Engineer: The target is a secreted protein from Actinomycetes, possibly one domain of it: MSTLRRTLATTTAVLAAGAAVLVNASPALASTPASCSSVRQIGTTRVLTVGGMEAASVKQYYGCSANYAYIYVWEQYRNTHSNWDLYVHVIDHSDSGTDYGVGQATKTTRSELWGAPAPTWMHCTHVTGYLNGTGGSTSTVC

The starting nanobody is: DVQLQASGGGSVQAGGSLRLSCVASQNIVSTYAMGWYRQVPGSQRERVALIIGEYPIYAGSVEGRFTISRDNAKNSIYLQMNNLKPEDSAVYYCRANDYGDYWGQGTQVTVSS

Here is the predicted structure of the unmutated complex.
């Protein structure tokens, strides 16, 4: 059985010696959130690494006058775990103590999760996301 | 509607301990992300601790000193605060994230040097 190669667009490409390593790249084809059918990613993708494994992508999206937090759990993590906890939110830099645009799922098998529409499009924002206890943040976009 | 009731604040000297409690009016603590936040007048609210499923997450300024926990039978979360410092003085709030952004009333923590 051939192993699927997860292609990760990073400055340090890691190629498996001897055999092609399947690296499923981050989800370039994310679904859309329920509240907006036309969104685009803004800012950078943050890859979460758990125990040396690249496990999830955290992204910020914009559409329909809203910011959206987003997380995708990579197949290699899903194939080695039976469930996981997810939490994502938008940080508005003008009110950083409030978690805007929250999305969460506990003991889930979901491959992706969208946050609620955050009314933060006029401010500098980033997204923070968690897979279990591992978290990371996207770049700030103004 | 969900109501959150926080308690356990007070005045202590630096190095002391306090335990905050937050009780929810509905059985939601076992399934939702729950957190503690604090605010000093004139500043933005700061997240102190969050518990997602079984995984606690802490602000760097409190890691190793504070412990968030939940008791599903009492529909409650707690914040055990040890080795308190004057910069921990604030109004502390609890929050439940999956019930329409519900916040508890604040409880004042004052740490004197």
């Amino acid at each position: 059985m051939s192993t699927l190669r997860r292609t990760l667009a990073t400055t340090t490409a890691v190629l498996a010696a001897g055999a092609a390593v399947l690296v499923n790249a981050s989800p370039a084809l994310a679904s859309t959130p329920a509240s907006c059918s036309s969104v685009r990613q803004i800012g950078t993708t943050r890859v979460l690494t758990v125990g040396g494994m690249e496990a999830a992508s955290v992204k910020q999206y914009y559409g329909c006058s809203a910011n959206y937090a987003y997380i995708y759990v990579w197949e290699q993590y899903r194939n080695t775990h039976s469930n996981w906890d997810l939490y994502v939110h938008v940080i508005d830099h003008s009110d950083s103590g409030t978690d805007y645009g929250v999305g969460q799922a506990t003991k889930t098998t979901r491959s992706e999760l969208w946050g609620a529409p955050a009314p933060t499009w006029m401010h500098c924002t980033h997204v923070t996301g968690y897979l279990n206890g591992t978290g990371g943040s996207t770049s700030t976009v103004c | 509607d969900v109501q959150l009731q926080a308690s356990g604040g007070g005045s202590v000297q630096a190095g002391g301990s306090l335990r905050l409690s937050c009780v929810a009016s509905q059985n939601i603590v076992s399934t939702y992300a729950m957190g503690w936040y604090r605010q000093v007048p004139g500043s933005q609210r700061e997240r102190v601790a969050l518990i997602i499923g079984e995984y606690p997450i802490y602000a760097g300024s409190v890691e190793g000193r504070f412990t968030i926990s939940r008791d599903n039978a009492k529909n409650s979360i707690y914040l055990q605060m040890n080795n308190l410092k004057p910069e921990d003085s604030a109004v502390y709030y609890c929050r439940a994230n999956d019930y329409g952004d519900y916040w508890g009333q604040g409880t004042q923590v004052t740490v004197s040097s």

Analyst: All structures and binding outcomes here are computed predictions, and none comes from an assay.

Engineer: Numbering sequentially along each chain, the first round is R95A, in the binder's CDR3. What happens?

Analyst: It is predicted to bind about as well as the start, which remains the incumbent. The start has no reliable pose and Ala95 makes no consistent target contact, so there is little to interpret.

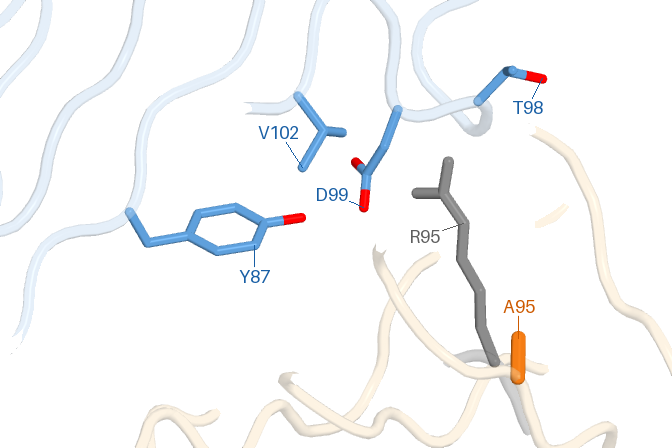
R95A, with the old side chain gray, the new one orange, and target Tyr87, Thr98, Asp99 and Val102 blue. These views use one predicted model apiece and draw its polar contacts as dashes; a bond that most other predictions lack is treated as absent in the text.

Engineer: What about Y55R, in CDR2?

Analyst: It is a poorer predicted binder and is dropped. An aromatic ring gives way to a flexible, positive side chain, but neither version docks convincingly, so contacts cannot explain the decline.

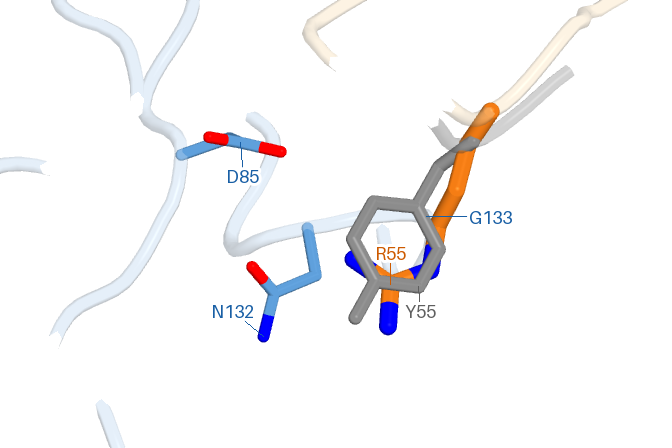
Y55R, with target Asp85, Asn132 and Gly133.

Engineer: And A33G, in CDR1?

Analyst: It is predicted to bind worse, so Ala33 stays. Glycine removes a methyl group and loosens the backbone, though without a dependable pose for either design the cause is unclear.

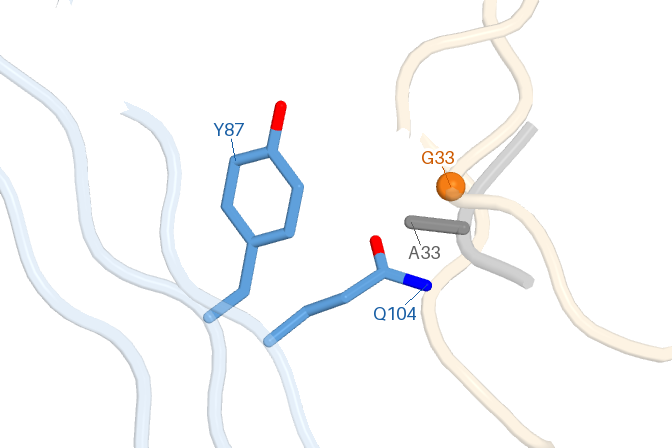
A33G, with target Tyr87 and Gln104.

Engineer: How does I52V, in CDR2, fare?

Analyst: It is predicted to bind far better and becomes the incumbent. The nanobody now has a defined pose, with its Val52 resting against target Tyr87. Valine keeps isoleucine's branched, hydrophobic character with one carbon fewer, which may let the loop settle against that ring.

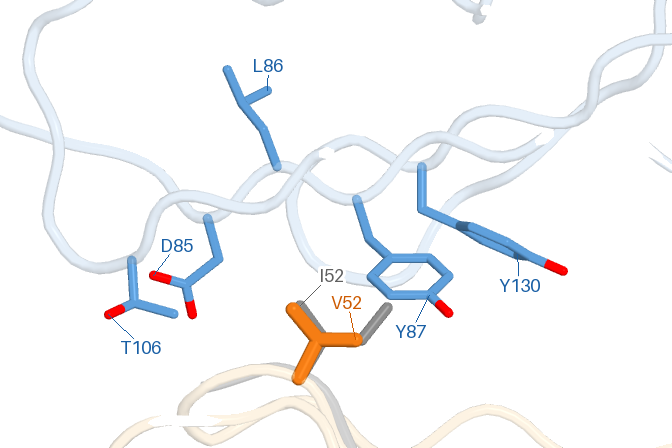
I52V, with target Asp85, Leu86, Tyr87, Thr106 and Tyr130.

Engineer: With Val52 in place, what does A33V do in CDR1?

Analyst: It makes a far poorer predicted binder and is discarded. The incumbent's Ala33 lies against target Tyr87, and its backbone hydrogen-bonds to target Gln104. With valine the pose becomes uncertain, suggesting that two extra methyl groups do not fit there.

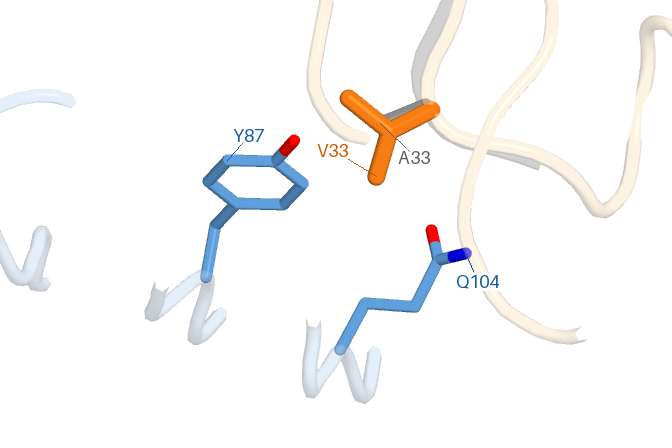
A33V laid onto the earlier design's pose, with target Tyr87 and Gln104.

Engineer: What comes of N97D, in CDR3?

Analyst: It is predicted to bind far worse, so the incumbent stands. Binder Asn97 only grazes target Tyr87 and Gln104, yet the similarly shaped aspartate leaves no reliable pose. The new negative charge may be unwelcome on a surface that includes target Asp99.

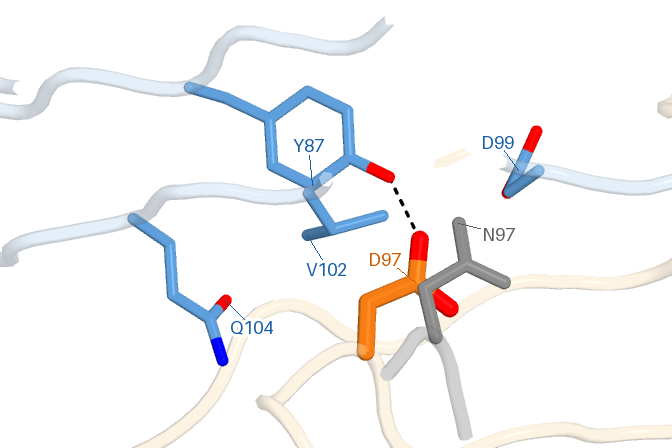
N97D, with target Tyr87, Asp99, Val102 and Gln104.

Engineer: And E54P, in CDR2?

Analyst: That is a far poorer predicted binder, and Glu54 is retained. The glutamate makes only slight contact with target Asp85, but the proline variant cannot be placed with confidence. Proline restricts the backbone and removes its amide hydrogen, so it may distort the loop.

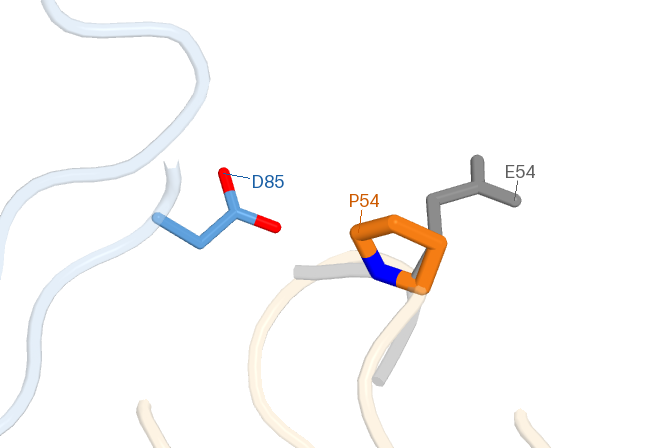
E54P laid onto the earlier design's pose, with target Asp85.

Engineer: What about the neighbouring mutation, G53L?

Analyst: It is predicted to bind far worse and is not kept. Binder Gly53 brushes target Asp85 and Thr106, and with leucine the defined pose is lost. There may be no room for a large side chain, or the turn may need backbone angles that favor glycine.

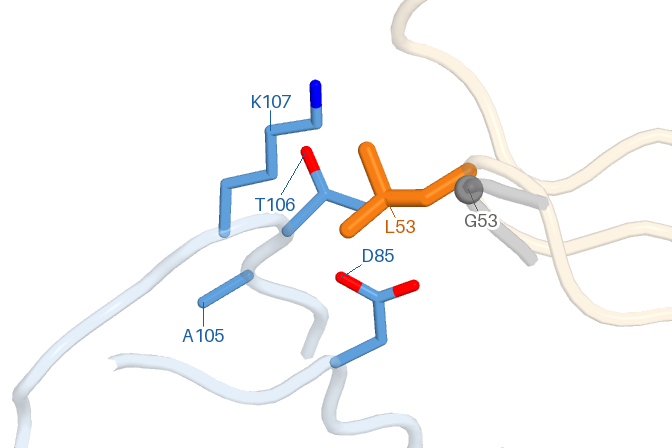
G53L laid onto the earlier design's pose, with target Asp85, Ala105, Thr106 and Lys107.

Engineer: How does Y55L do in the same loop?

Analyst: It is a far poorer predicted binder, leaving the incumbent unchanged. Binder Tyr55 lies against target Asp85, Asn132 and Gly133, whereas leucine yields no convincing pose. A flat ring probably covers that patch in a way a branched side chain cannot.

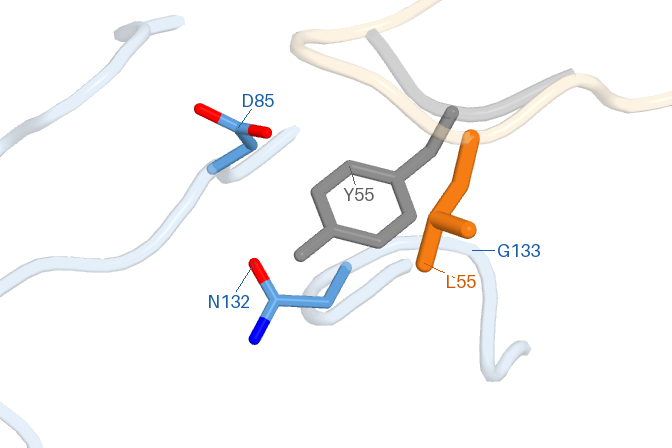
Y55L, with target Asp85, Asn132 and Gly133.

Engineer: What does the round with N97P, in CDR3, show?

Analyst: It is predicted to bind better, and Pro97 joins Val52 in the incumbent. Where asparagine skimmed target Tyr87 and Gln104, proline packs against Tyr87. Its nonpolar ring suits an aromatic partner and may also steady the loop. Elsewhere, binder Asp98 gains packing against target Gln104, while binder Glu54 comes close to target Asp85, a potentially unfavorable pairing of like charges.

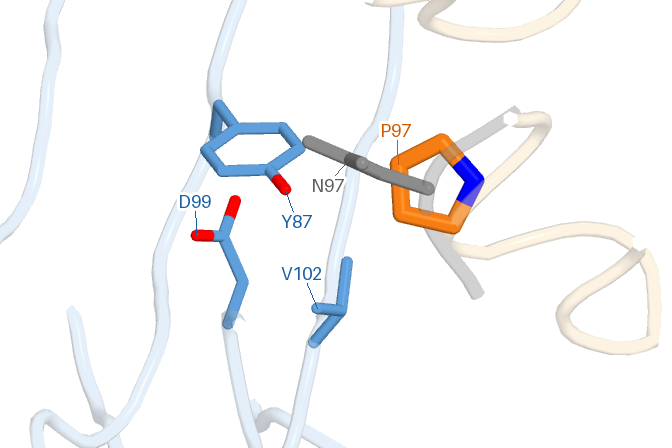
N97P, with target Tyr87, Asp99 and Val102.

Engineer: And I57N, in CDR2?

Analyst: It is predicted to bind far worse, so Ile57 stays. The isoleucine sits against target Tyr130, and asparagine leaves the pose unresolved. A small polar amide is probably a poor substitute for hydrocarbon against that ring.

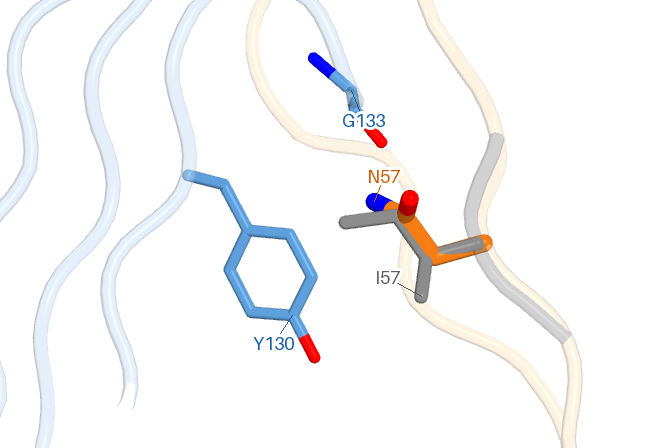
I57N laid onto the earlier design's pose, with target Tyr130 and Gly133.

Engineer: What happens with Y55W?

Analyst: It is a far poorer predicted binder and is set aside. Tryptophan keeps tyrosine's packing against target Asp85, Asn132 and Gly133, and even adds hydrogen bonds to the first two. Meanwhile, binder Glu54 loses both its backbone hydrogen bond to target Asp85 and its like-charge approach to it. The larger ring may displace the loop, but the contacts alone do not explain so large a drop.

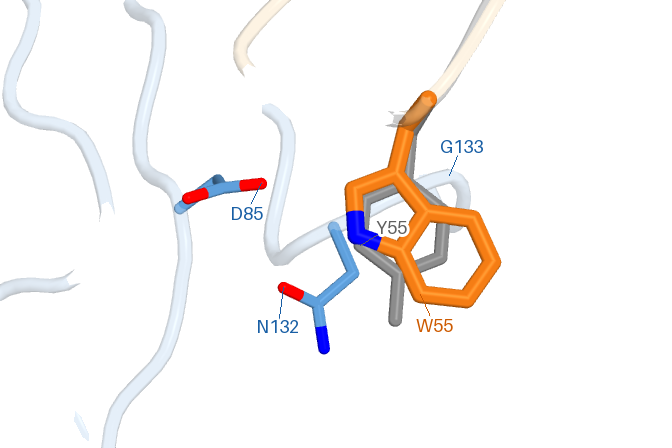
Y55W, with target Asp85, Asn132 and Gly133.

Engineer: How does Y55R fare on the present incumbent?

Analyst: Here it is predicted to bind far worse and is again dropped. Tyrosine's contacts with target Asp85, Asn132 and Gly133 give way to an uncertain pose. Arginine could in principle pair with that aspartate, but shape seems to matter more here than opposite charge.

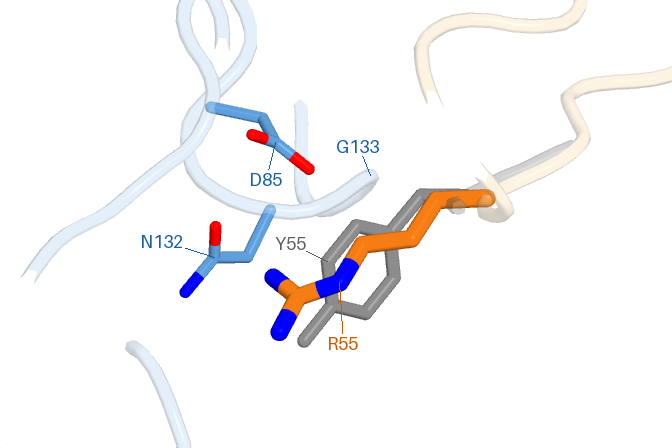
Y55R laid onto the earlier design's pose, with target Asp85, Asn132 and Gly133.

Engineer: And Y55F?

Analyst: It is a better predicted binder, and Phe55 is carried forward. Phenylalanine meets target Asp85, Asn132 and Gly133 just as tyrosine does. Given the leucine, arginine and tryptophan outcomes, a single six-membered ring appears to fit best. Tyrosine's hydroxyl shows no hydrogen bond to the target, so removing it may spare the cost of stripping away its water.

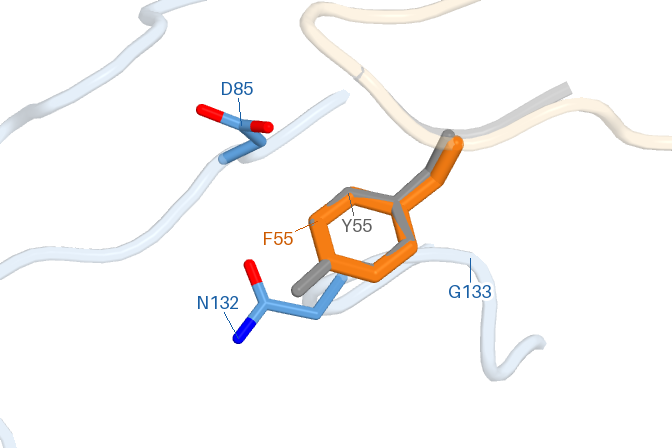
Y55F, with target Asp85, Asn132 and Gly133.

Engineer: What does D98S do in CDR3?

Analyst: It is predicted to bind better and enters the incumbent. Binder Asp98 touches target Val102 and Gln104 and hydrogen-bonds to the latter, while serine keeps only the packing against Gln104. Those losses do not explain a gain. Shedding negative charge beside an acidic target surface may help.

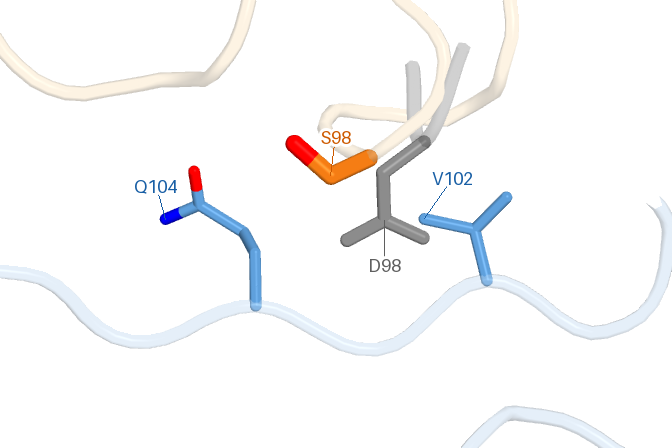
D98S, with target Val102 and Gln104.

Engineer: What about L50F, in CDR2?

Analyst: It is a far poorer predicted binder, so Leu50 stays. Both side chains rest on target Tyr87. With phenylalanine, binder Thr31 gains a backbone hydrogen bond to target Gln104, and binder Pro97 and Ser98 reach target Asp99 and Val102, respectively. However, the binder's framework Tyr37 loses its packing against target Gly97 and Asp99 and its hydrogen bond to Asp99. The bulkier ring may tilt the nanobody away from that anchor.

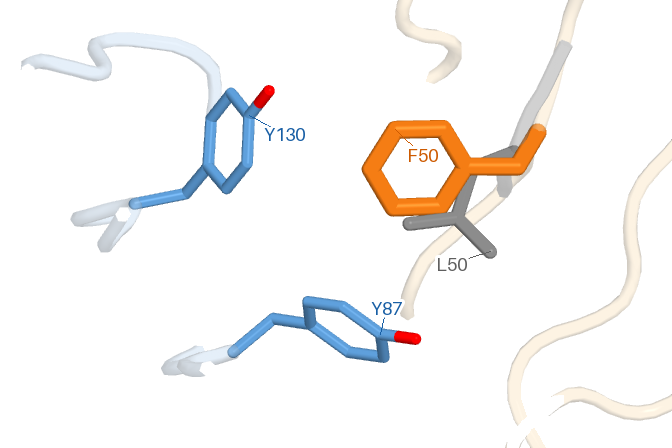
L50F, with target Tyr87 and Tyr130.

Engineer: Which design is best overall?

Analyst: The one carrying I52V, Y55F, N97P and D98S. It is predicted to bind far better than the start, with a confidently modelled interface. Its sequence is: DVQLQASGGGSVQAGGSLRLSCVASQNIVSTYAMGWYRQVPGSQRERVALIVGEFPIYAGSVEGRFTISRDNAKNSIYLQMNNLKPEDSAVYYCRAPSYGDYWGQGTQVTVSS

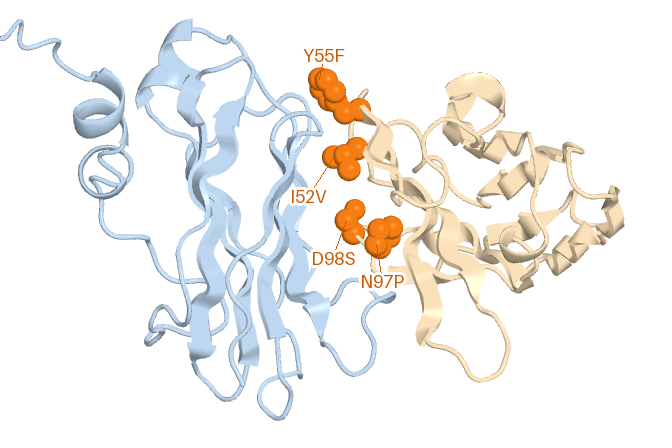
The whole final complex, with the target pale blue, the binder pale orange, and side chains that differ from the start as orange spheres.

Engineer: What does this target want from a binder?

Analyst: The predictions favor compact nonpolar side chains around target Tyr87, supplied by binder Ala33, Leu50, Val52 and Pro97. They favor a plain phenyl ring at binder position 55, against target Asp85, Asn132 and Gly133, and hydrophobic Ile57 against target Tyr130 and Gly133. Target Gln104 is met by the binder's Ala33 backbone and its small, neutral Ser98.

Polar contacts complete the modelled interface. Binder Tyr37 hydrogen-bonds to target Asp99, and binder Arg47 forms a salt bridge with that aspartate and hydrogen bonds to target His89 and Tyr130. Binder Gln44, Arg45 and Arg95 hydrogen-bond to the backbone of the target loop running from His93 to Asp99. Of these binder residues only Arg95 is mutated, and before a reliable pose exists, so their individual worth is uncertain.

The predictions argue against extra bulk at binder positions 33, 50, 52 and 53, proline at 54, asparagine at 57, and aspartate at 97 or 98. At 55, they disfavor both a larger ring and the nonaromatic side chains tried.